The target is a four-helix bundle protein from Rhodocyclales.

Target sequence: MRKKSSRSPRLVAKLLPPMQHCRLVIGPRIHLDLLLAGSFDFAYVCSVAGLLNVAGSAAYHKGHREVQAEIHKGQYVVLRLIENARGPDETEALVIRDALNVADRWLVAQDTLILAKAINSCERESAYLKQVLSPRLSNS

Starting minibinder: MTKEEKLKQERKKILKAAKEVIKEIEEEVEKVKDEKEKERLEEEIYFLRFGLLLVLQEHQEELEKVKKKKEKKKKK

Computed backbone of the complex, before any changes:
């Protein structure tokens, strides 16, 4: 029976240094603040959605249901903003910010391989939606 | 109609189509009494919402590429 090395989690954490993590996470928060201040842009909303989507997919595939559910609360609000082409109110921004905090905290504990797997999974999920919607979209 | 306008119109069509599908499943959830079937339908809604966000993100990236090409042509 092979012992699992405790060094693997530490080595992965070294590959995701805190400074690079802060830069990757700070962007979506800046974009959320711009949206709240009335500077609406779909690119800002998609920036916020992007982090939540990757983290949500990773949490789902690792079976971290509480993390997945918390991130989904933010994803749902973001989807509502997209549907209505508007920025959030303060309550909506708080929900999104909480989801970003969960995603940030959780992702720093994950290795880079889970990030790659999450991106591949996202491609499958987007393809599934396209398949589901195809009959309705081809009638245009 | 410009490429930008076509992409924005397509985004509206994607949103409308996805919203209709999700609403149909949400209405079915209200009718179902079996807890396991209710959970299955709620999971389906989750994946459709997730897929929608991803498709909209991909679509926005395409729109930004079109905007960048247009800006480069103006600068020559």

All structures and binding effects here are computed estimates that only experiments could confirm.

## Leu53Phe and Glu64Leu

On the binder's second helix, Leu53 rests against the target's Gln75 and Leu79, while Glu64 grazes its Ala43. Do Leu53Phe and Glu64Leu improve predicted affinity?

No, predicted affinity drops. The mutant has no reliable modelled placement, so its contacts cannot explain why. A rigid ring may crowd the space at 53, though either edit could be responsible. The starting design remains the parent sequence, the best so far and the basis for the next mutant.

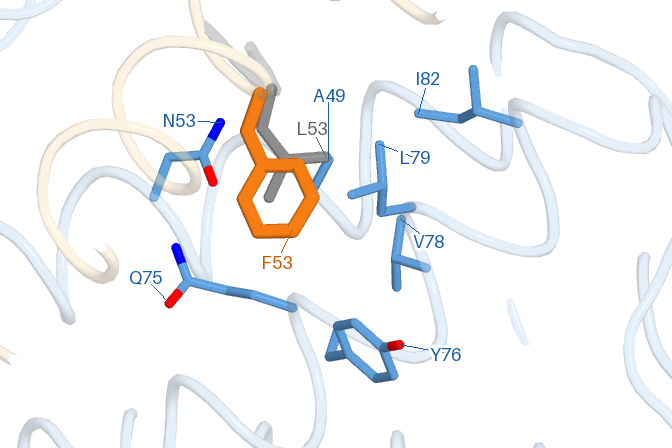
Leu53Phe near the target's Gln75, Val78 and Leu79, with the old side chain gray, the new one orange and target residues blue. Here and below, any dashes link polar atoms that lie close in one sampled model; the text counts only contacts that most of the models share.

## Ala18Lys and Tyr46Gln

Ala18, on the binder's first helix, touches the target's Leu133, and Tyr46, on the second, lies against its Gln68 and His72. Should I worry about Ala18Lys with Tyr46Gln?

Yes, binding is predicted to worsen greatly, and both edits are dropped. The complex cannot be modelled with confidence. Putting a long, charged chain against leucine and removing a broad aromatic surface are both plausible costs.

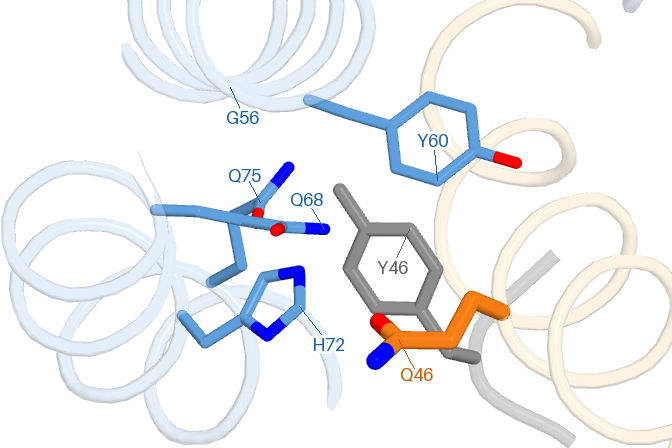
Tyr46Gln near the target's Tyr60, Gln68 and His72.

## Arg11Phe, Glu20Ile and Leu53Met

The binder's Arg11 touches the target's Phe42, Glu20 forms a salt bridge with its Arg136, and Leu53 meets its Gln75 and Leu79. Tighter or looser after Arg11Phe, Glu20Ile and Leu53Met?

Looser, by prediction, so the parent sequence stays. Phe11 lies against the target's Ile82, Ile20 only brushes Arg136, and Met53 trades Leu79 for Ala49, Asn53 and Val78. Losing the salt bridge or the nonpolar Leu79 contact may matter, but the effects cannot be separated.

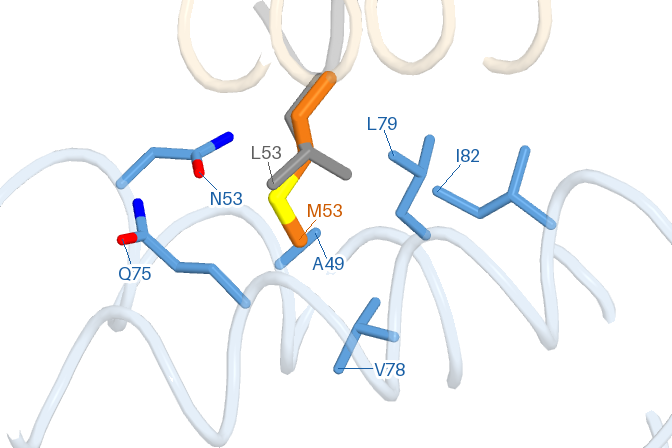
Leu53Met near the target's Ala49, Asn53, Gln75 and Val78.

## Leu48Phe and Gln57Ala

The binder's Leu48 sits against the target's Tyr128 and Val132, and Gln57 hydrogen-bonds to its Asn53. Could you tell me whether Leu48Phe with Gln57Ala improves affinity?

No, computed affinity falls, and neither edit is kept. No dependable bound structure emerges. Alanine cannot make glutamine's hydrogen bond and phenylalanine may be too bulky, but both explanations are conjecture.

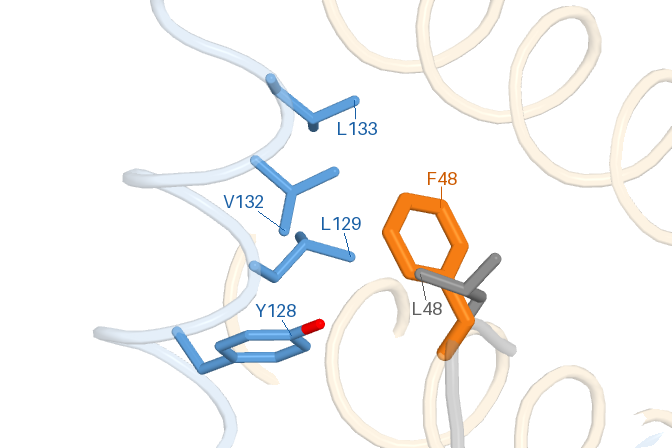
Leu48Phe near the target's Tyr128 and Val132.

## Lys19Met and Leu56Phe

The binder's Lys19 has no lasting contact with the target, while Leu56 touches the target's Ile82. Are Lys19Met and Leu56Phe cause for concern?

No, they are predicted to enhance binding, and both enter the parent sequence. Met19 lies against the target's Glu83, and Phe56 keeps Ile82 while also reaching Phe42. The larger ring probably covers more of this nonpolar patch, though Met19 may share the credit.

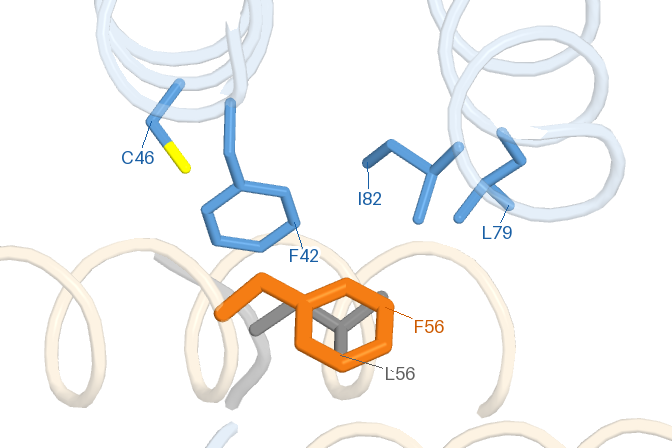
Leu56Phe near the target's Phe42, Cys46 and Ile82.

## Phe56His and Gln60Trp

The binder's Phe56 now spans the target's Phe42 and Ile82, and Gln60 lies over its Phe42, Ala43 and Cys46. Which way does binding go after Phe56His and Gln60Trp?

Much looser, the prediction says, and both are discarded. The mutant's position on the target is uncertain. Histidine may be too polar for this patch, and tryptophan may not fit where the slimmer glutamine does.

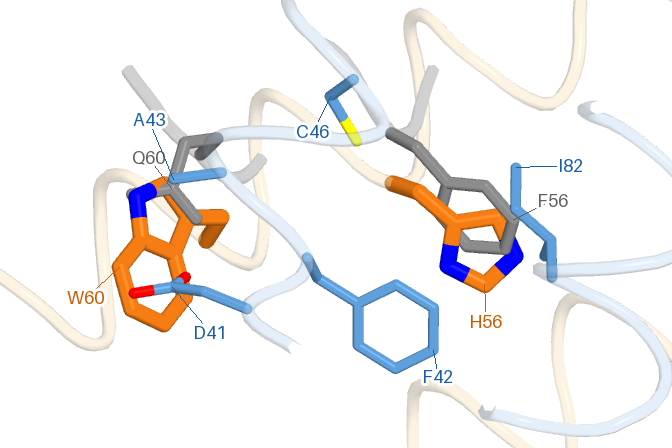
Gln60Trp and Phe56His near the target's Phe42, Ala43, Cys46 and Ile82.

## Tyr46Asp

The binder's Tyr46 leans on the target's Gln68 and His72. Does Tyr46Asp alone raise affinity?

No, predicted affinity drops, so tyrosine stays. Asp46 makes no sustained contact, and the binder's nearby Phe50 leaves the target's Asn53 and Ser57 for Gln75. The site seems to need tyrosine's reach and broad ring, which also fits the earlier mutant carrying glutamine here.

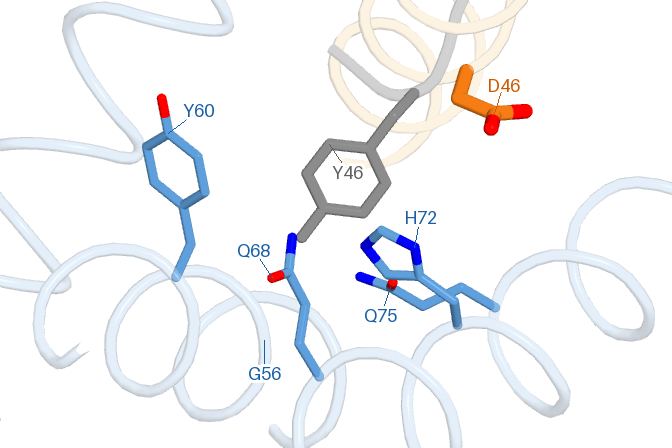
Tyr46Asp near the target's Gln68, His72 and Gln75.

## Phe50Leu

Midway along the binder's second helix, Phe50 contacts the target's Asn53, Ser57 and Glu125. Might Phe50Leu wreck binding?

No, it is predicted to enhance binding greatly, and it joins the parent sequence. Leu50 touches the same residues, but its neighbors gain contacts: Glu43 meets the target's Tyr60, Tyr46 hydrogen-bonds to Gln75, and Arg49 to His72. The smaller side chain probably lets this stretch of helix settle more snugly.

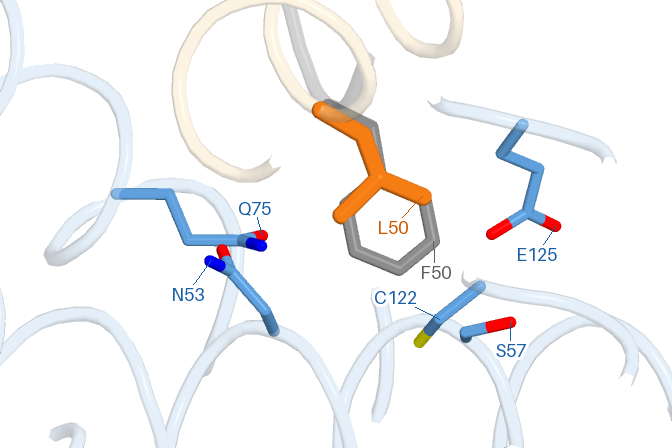
Phe50Leu near the target's Asn53, Ser57 and Glu125.

## Phe47Lys, Arg49Glu and Val55Ala

The binder's Phe47 touches the target's Tyr60 and Glu125. Arg49 hydrogen-bonds to the target's His72 and lies along Tyr76 and Leu79, while Val55 meets Ser126, Leu129 and Lys130. Tighter or looser with Phe47Lys, Arg49Glu and Val55Ala?

Predicted binding is looser, and the set is dropped. Lys47 contacts the target's Tyr60 and Tyr128, Glu49 keeps the hydrogen bond but loses Tyr76, and Ala55 only skims Ser126 and Leu129. Reduced packing at 49 and 55 is a plausible cause, though no edit is isolated.

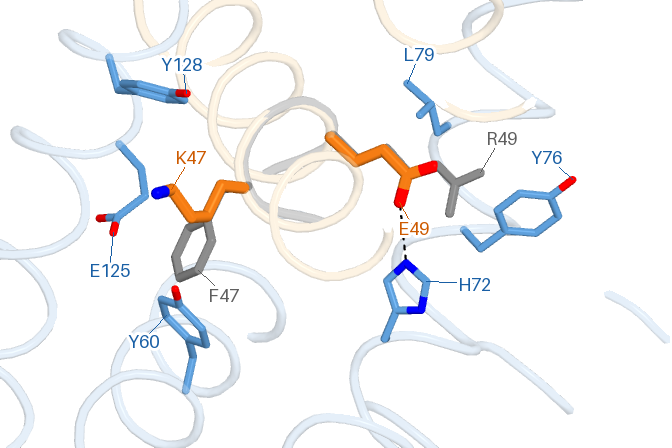
Arg49Glu and Phe47Lys near the target's Tyr60, His72, Leu79 and Tyr128.

## Lys72Ala

Lys72, near the binder's C-terminus, makes no regular contact with the target. Would Lys72Ala improve affinity?

No, computed affinity is about steady, and the parent sequence stands. Ala72 is also out of contact, so the position probably contributes little.

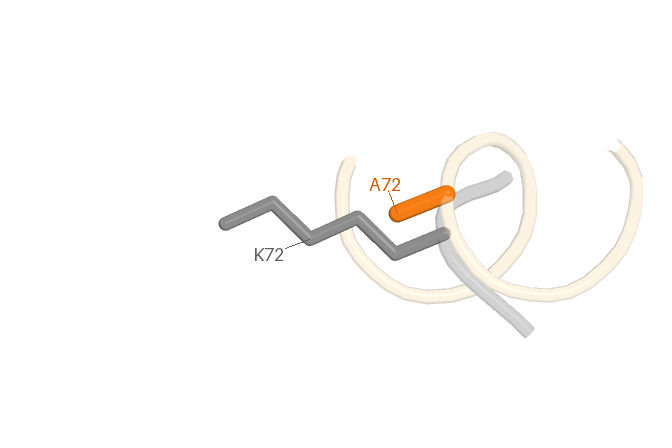
Lys72Ala, with no target residue close enough to draw.

## Val21Gln, Phe56Tyr and Gln57His

The binder's Val21 touches the target's Arg136, Phe56 covers its Phe42 and Ile82, and Gln57 hydrogen-bonds to its Asn53. Should Val21Gln, Phe56Tyr and Gln57His worry me?

Yes, binding is predicted to be far worse, and none is kept. With no trustworthy model of the complex, the cause is unclear. Two edits add polar groups at packing positions, and the third replaces a flexible hydrogen-bonding chain with a ring.

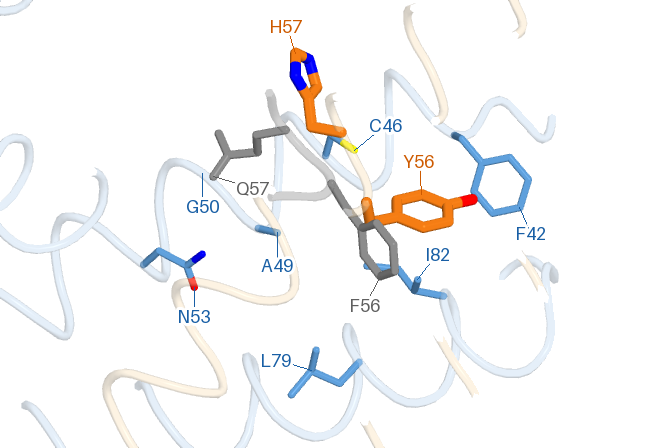
Phe56Tyr and Gln57His near the target's Phe42, Cys46, Asn53 and Ile82.

## Glu24Asp

Glu24, on the binder's first helix, forms a salt bridge with the target's Arg136. Is binding tighter or looser after Glu24Asp?

Neither, really, in the prediction, and glutamate stays. The shorter Asp24 loses the bridge, and another between the binder's Glu61 and the target's Arg23 also disappears. These pairs seem to add little, perhaps because water competes for their charges.

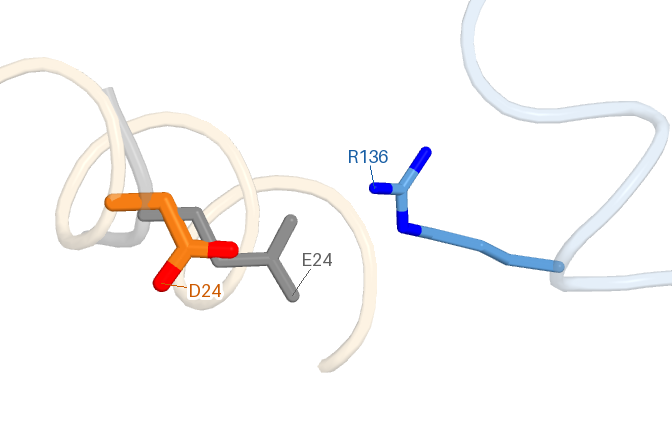
Glu24Asp near the target's Arg136.

## Glu44Lys and Gln57His

The binder's Glu44 hydrogen-bonds to the target's Tyr128, and Gln57 to its Asn53. Can you tell me whether Glu44Lys with Gln57His helps affinity?

No, predicted affinity drops sharply, and both are set aside. Lys44 hardly reaches Tyr128, and His57 touches the target's Cys46 without bonding to Asn53. The binder's Phe56 also loses the target's Phe42. The missing hydrogen bonds probably matter: every mutant replacing Gln57 fares worse, although each carries other edits too.

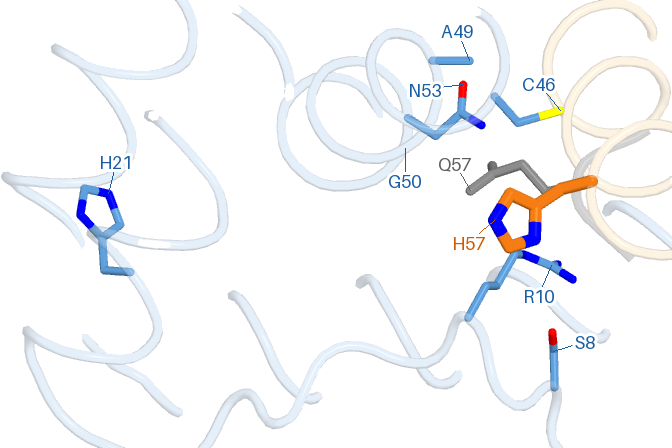
Gln57His near the target's Cys46, Gly50 and Asn53.

## Leu15Val, Glu43Asp and Phe47Lys

The binder's Leu15 only grazes the target's Ile82 and Glu83, Glu43 hydrogen-bonds to its Tyr60, and Phe47 touches its Tyr60 and Glu125. Could Leu15Val, Glu43Asp and Phe47Lys spoil binding?

No, they are predicted to strengthen it, and all three enter the parent sequence. Val15 stays marginal, Asp43 forms a salt bridge with the target's Arg65, and Lys47 lies against Tyr60 and Tyr128. The binder's Tyr46 gains contact with Tyr60 and a hydrogen bond to the target's Gly56 backbone, while Glu20 loses its bridge to Arg136.

Lys47 and these Tyr46 contacts also appear in the earlier mutant with Arg49Glu and Val55Ala, which fares worse. That suggests those two edits are the liability there and the new salt bridge may help here, but neither is tested alone.

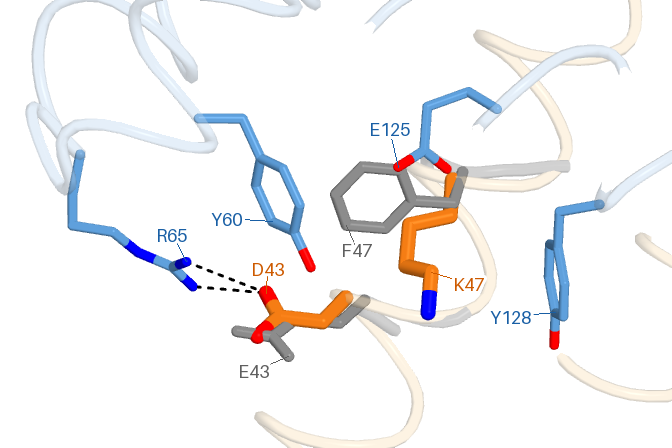
Phe47Lys and Glu43Asp near the target's Tyr60, Arg65 and Tyr128.

## Lys23Arg

Lys23, on the binder's first helix, has no persistent partner on the target. Does Lys23Arg tighten or loosen binding?

Neither to any real extent, as computed, so it is not adopted. Arg23 forms a salt bridge with the target's Glu83, while the binder's Leu54 loses touch with Ser126. The bridge may be too exposed to add much.

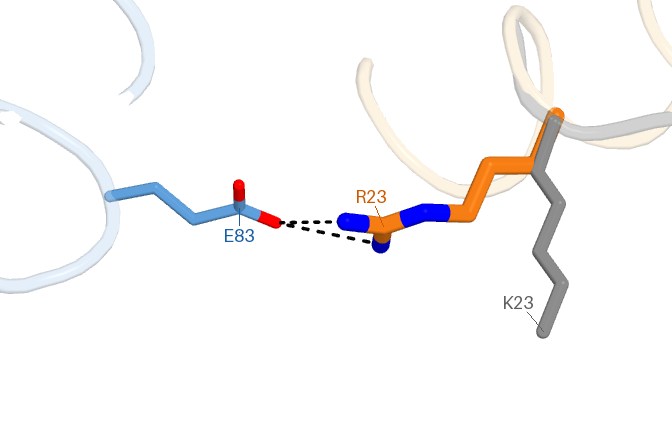
Lys23Arg near the target's Glu83.

## Leu52Gln

The binder's Leu52 sits between the target's Leu79 and Leu129. Is affinity any better with Leu52Gln?

No, modelled affinity declines, and leucine stays. Gln52 keeps Leu79 but loses Leu129, and the binder's Gln57 loses a hydrogen bond to the target's Cys46 backbone. A polar amide is probably a poor match for a space lined by leucines.

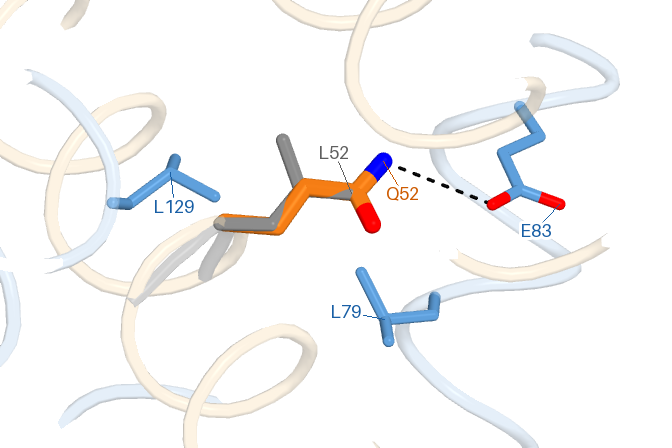
Leu52Gln near the target's Leu79 and Leu129.

## Lys23Arg and Lys70Glu

Neither Lys23 nor Lys70 of the binder stays in touch with the target. Need I worry about Lys23Arg with Lys70Glu?

No, predicted binding is essentially unchanged, and the parent sequence is retained. This time Arg23 only brushes the target's Glu83, suggesting that their pairing is fragile. Glu70 makes no regular contact, which may be why the charge reversal has little effect.

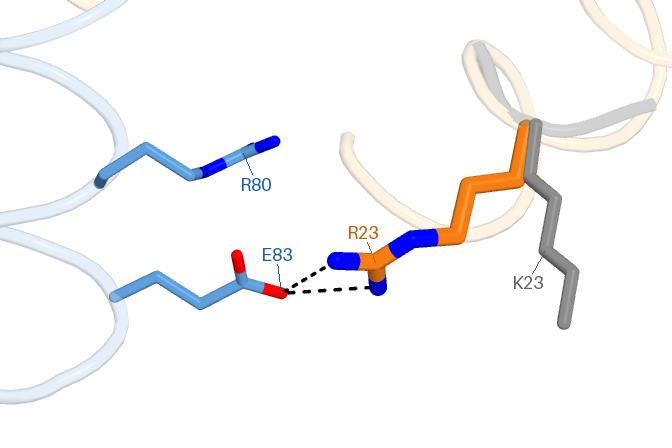
Lys23Arg near the target's Arg80 and Glu83.

## Leu63Ile

Leu63, on the binder's second helix, holds no steady contact with the target. Tighter or looser after Leu63Ile?

Neither, by prediction, and the edit is not kept. Ile63 likewise stays off the target. Some contacts shift elsewhere, but a similar side chain outside the interface appears to matter little.

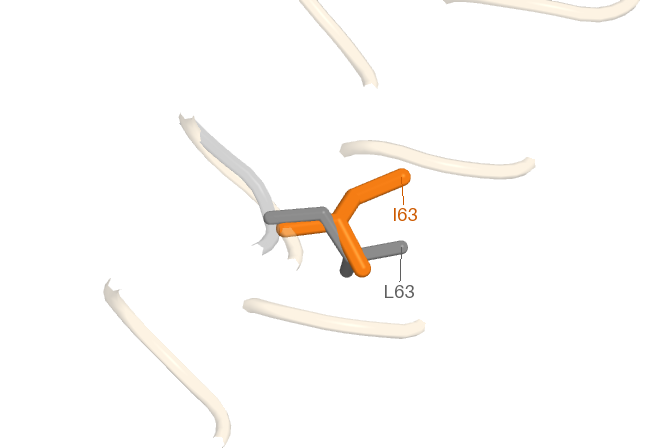
Leu63Ile, with no target residue near enough to show.

## What does this target want from a binder?

The best design carries Leu15Val, Lys19Met, Glu43Asp, Phe47Lys, Phe50Leu and Leu56Phe. It is predicted to bind far better than the starting design, with a confidently modelled interface.

Final sequence: MTKEEKLKQERKKIVKAAMEVIKEIEEEVEKVKDEKEKERLEDEIYKLRLGLLLVFQEHQEELEKVKKKKEKKKKK

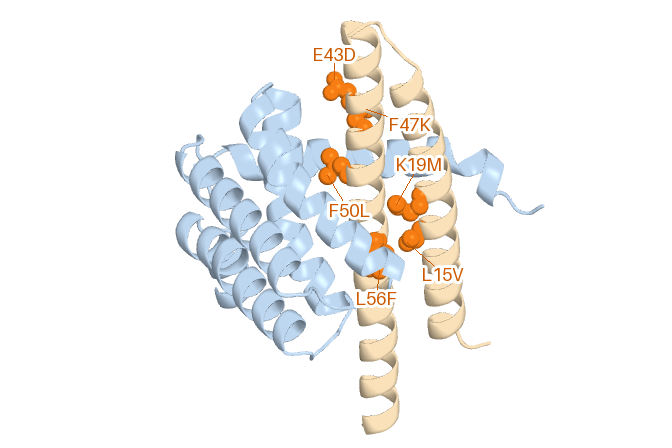
The final complex, with the target pale blue, the binder pale orange and side chains that differ from the start as orange spheres.

The predictions favor an interface carried by the binder's second helix, with a core of medium-sized nonpolar side chains: leucines at 48, 50, 52, 53 and 54, and valine at 55. Single edits give the clearest evidence, favoring leucine over phenylalanine at 50 and over glutamine at 52. Rings suit other places, with Tyr46 against the target's Tyr60, Gln68 and His72, and Phe56 against its Phe42 and Ile82.

Around that core, the favored design has polar side chains with matching partners. The binder's Asp43 pairs with the target's Arg65, Glu44 with Tyr128, Arg49 with His72, Gln57 with Asn53 and the Cys46 backbone, and Glu58 with Ser126 and Lys130. The first helix adds Ala17 and Ala18 against the target's Leu133, and Met19 against its Glu83.

The predictions argue against a bulky ring at binder position 50, a polar group at 52 and a short side chain at 46. Less certainly, since these edits come in combination, they discourage rings at 48 and 53, polar rings at 56, and replacing Gln57. Adjusting salt bridges at 23 and 24, or editing 63, 70 and 72, makes little predicted difference.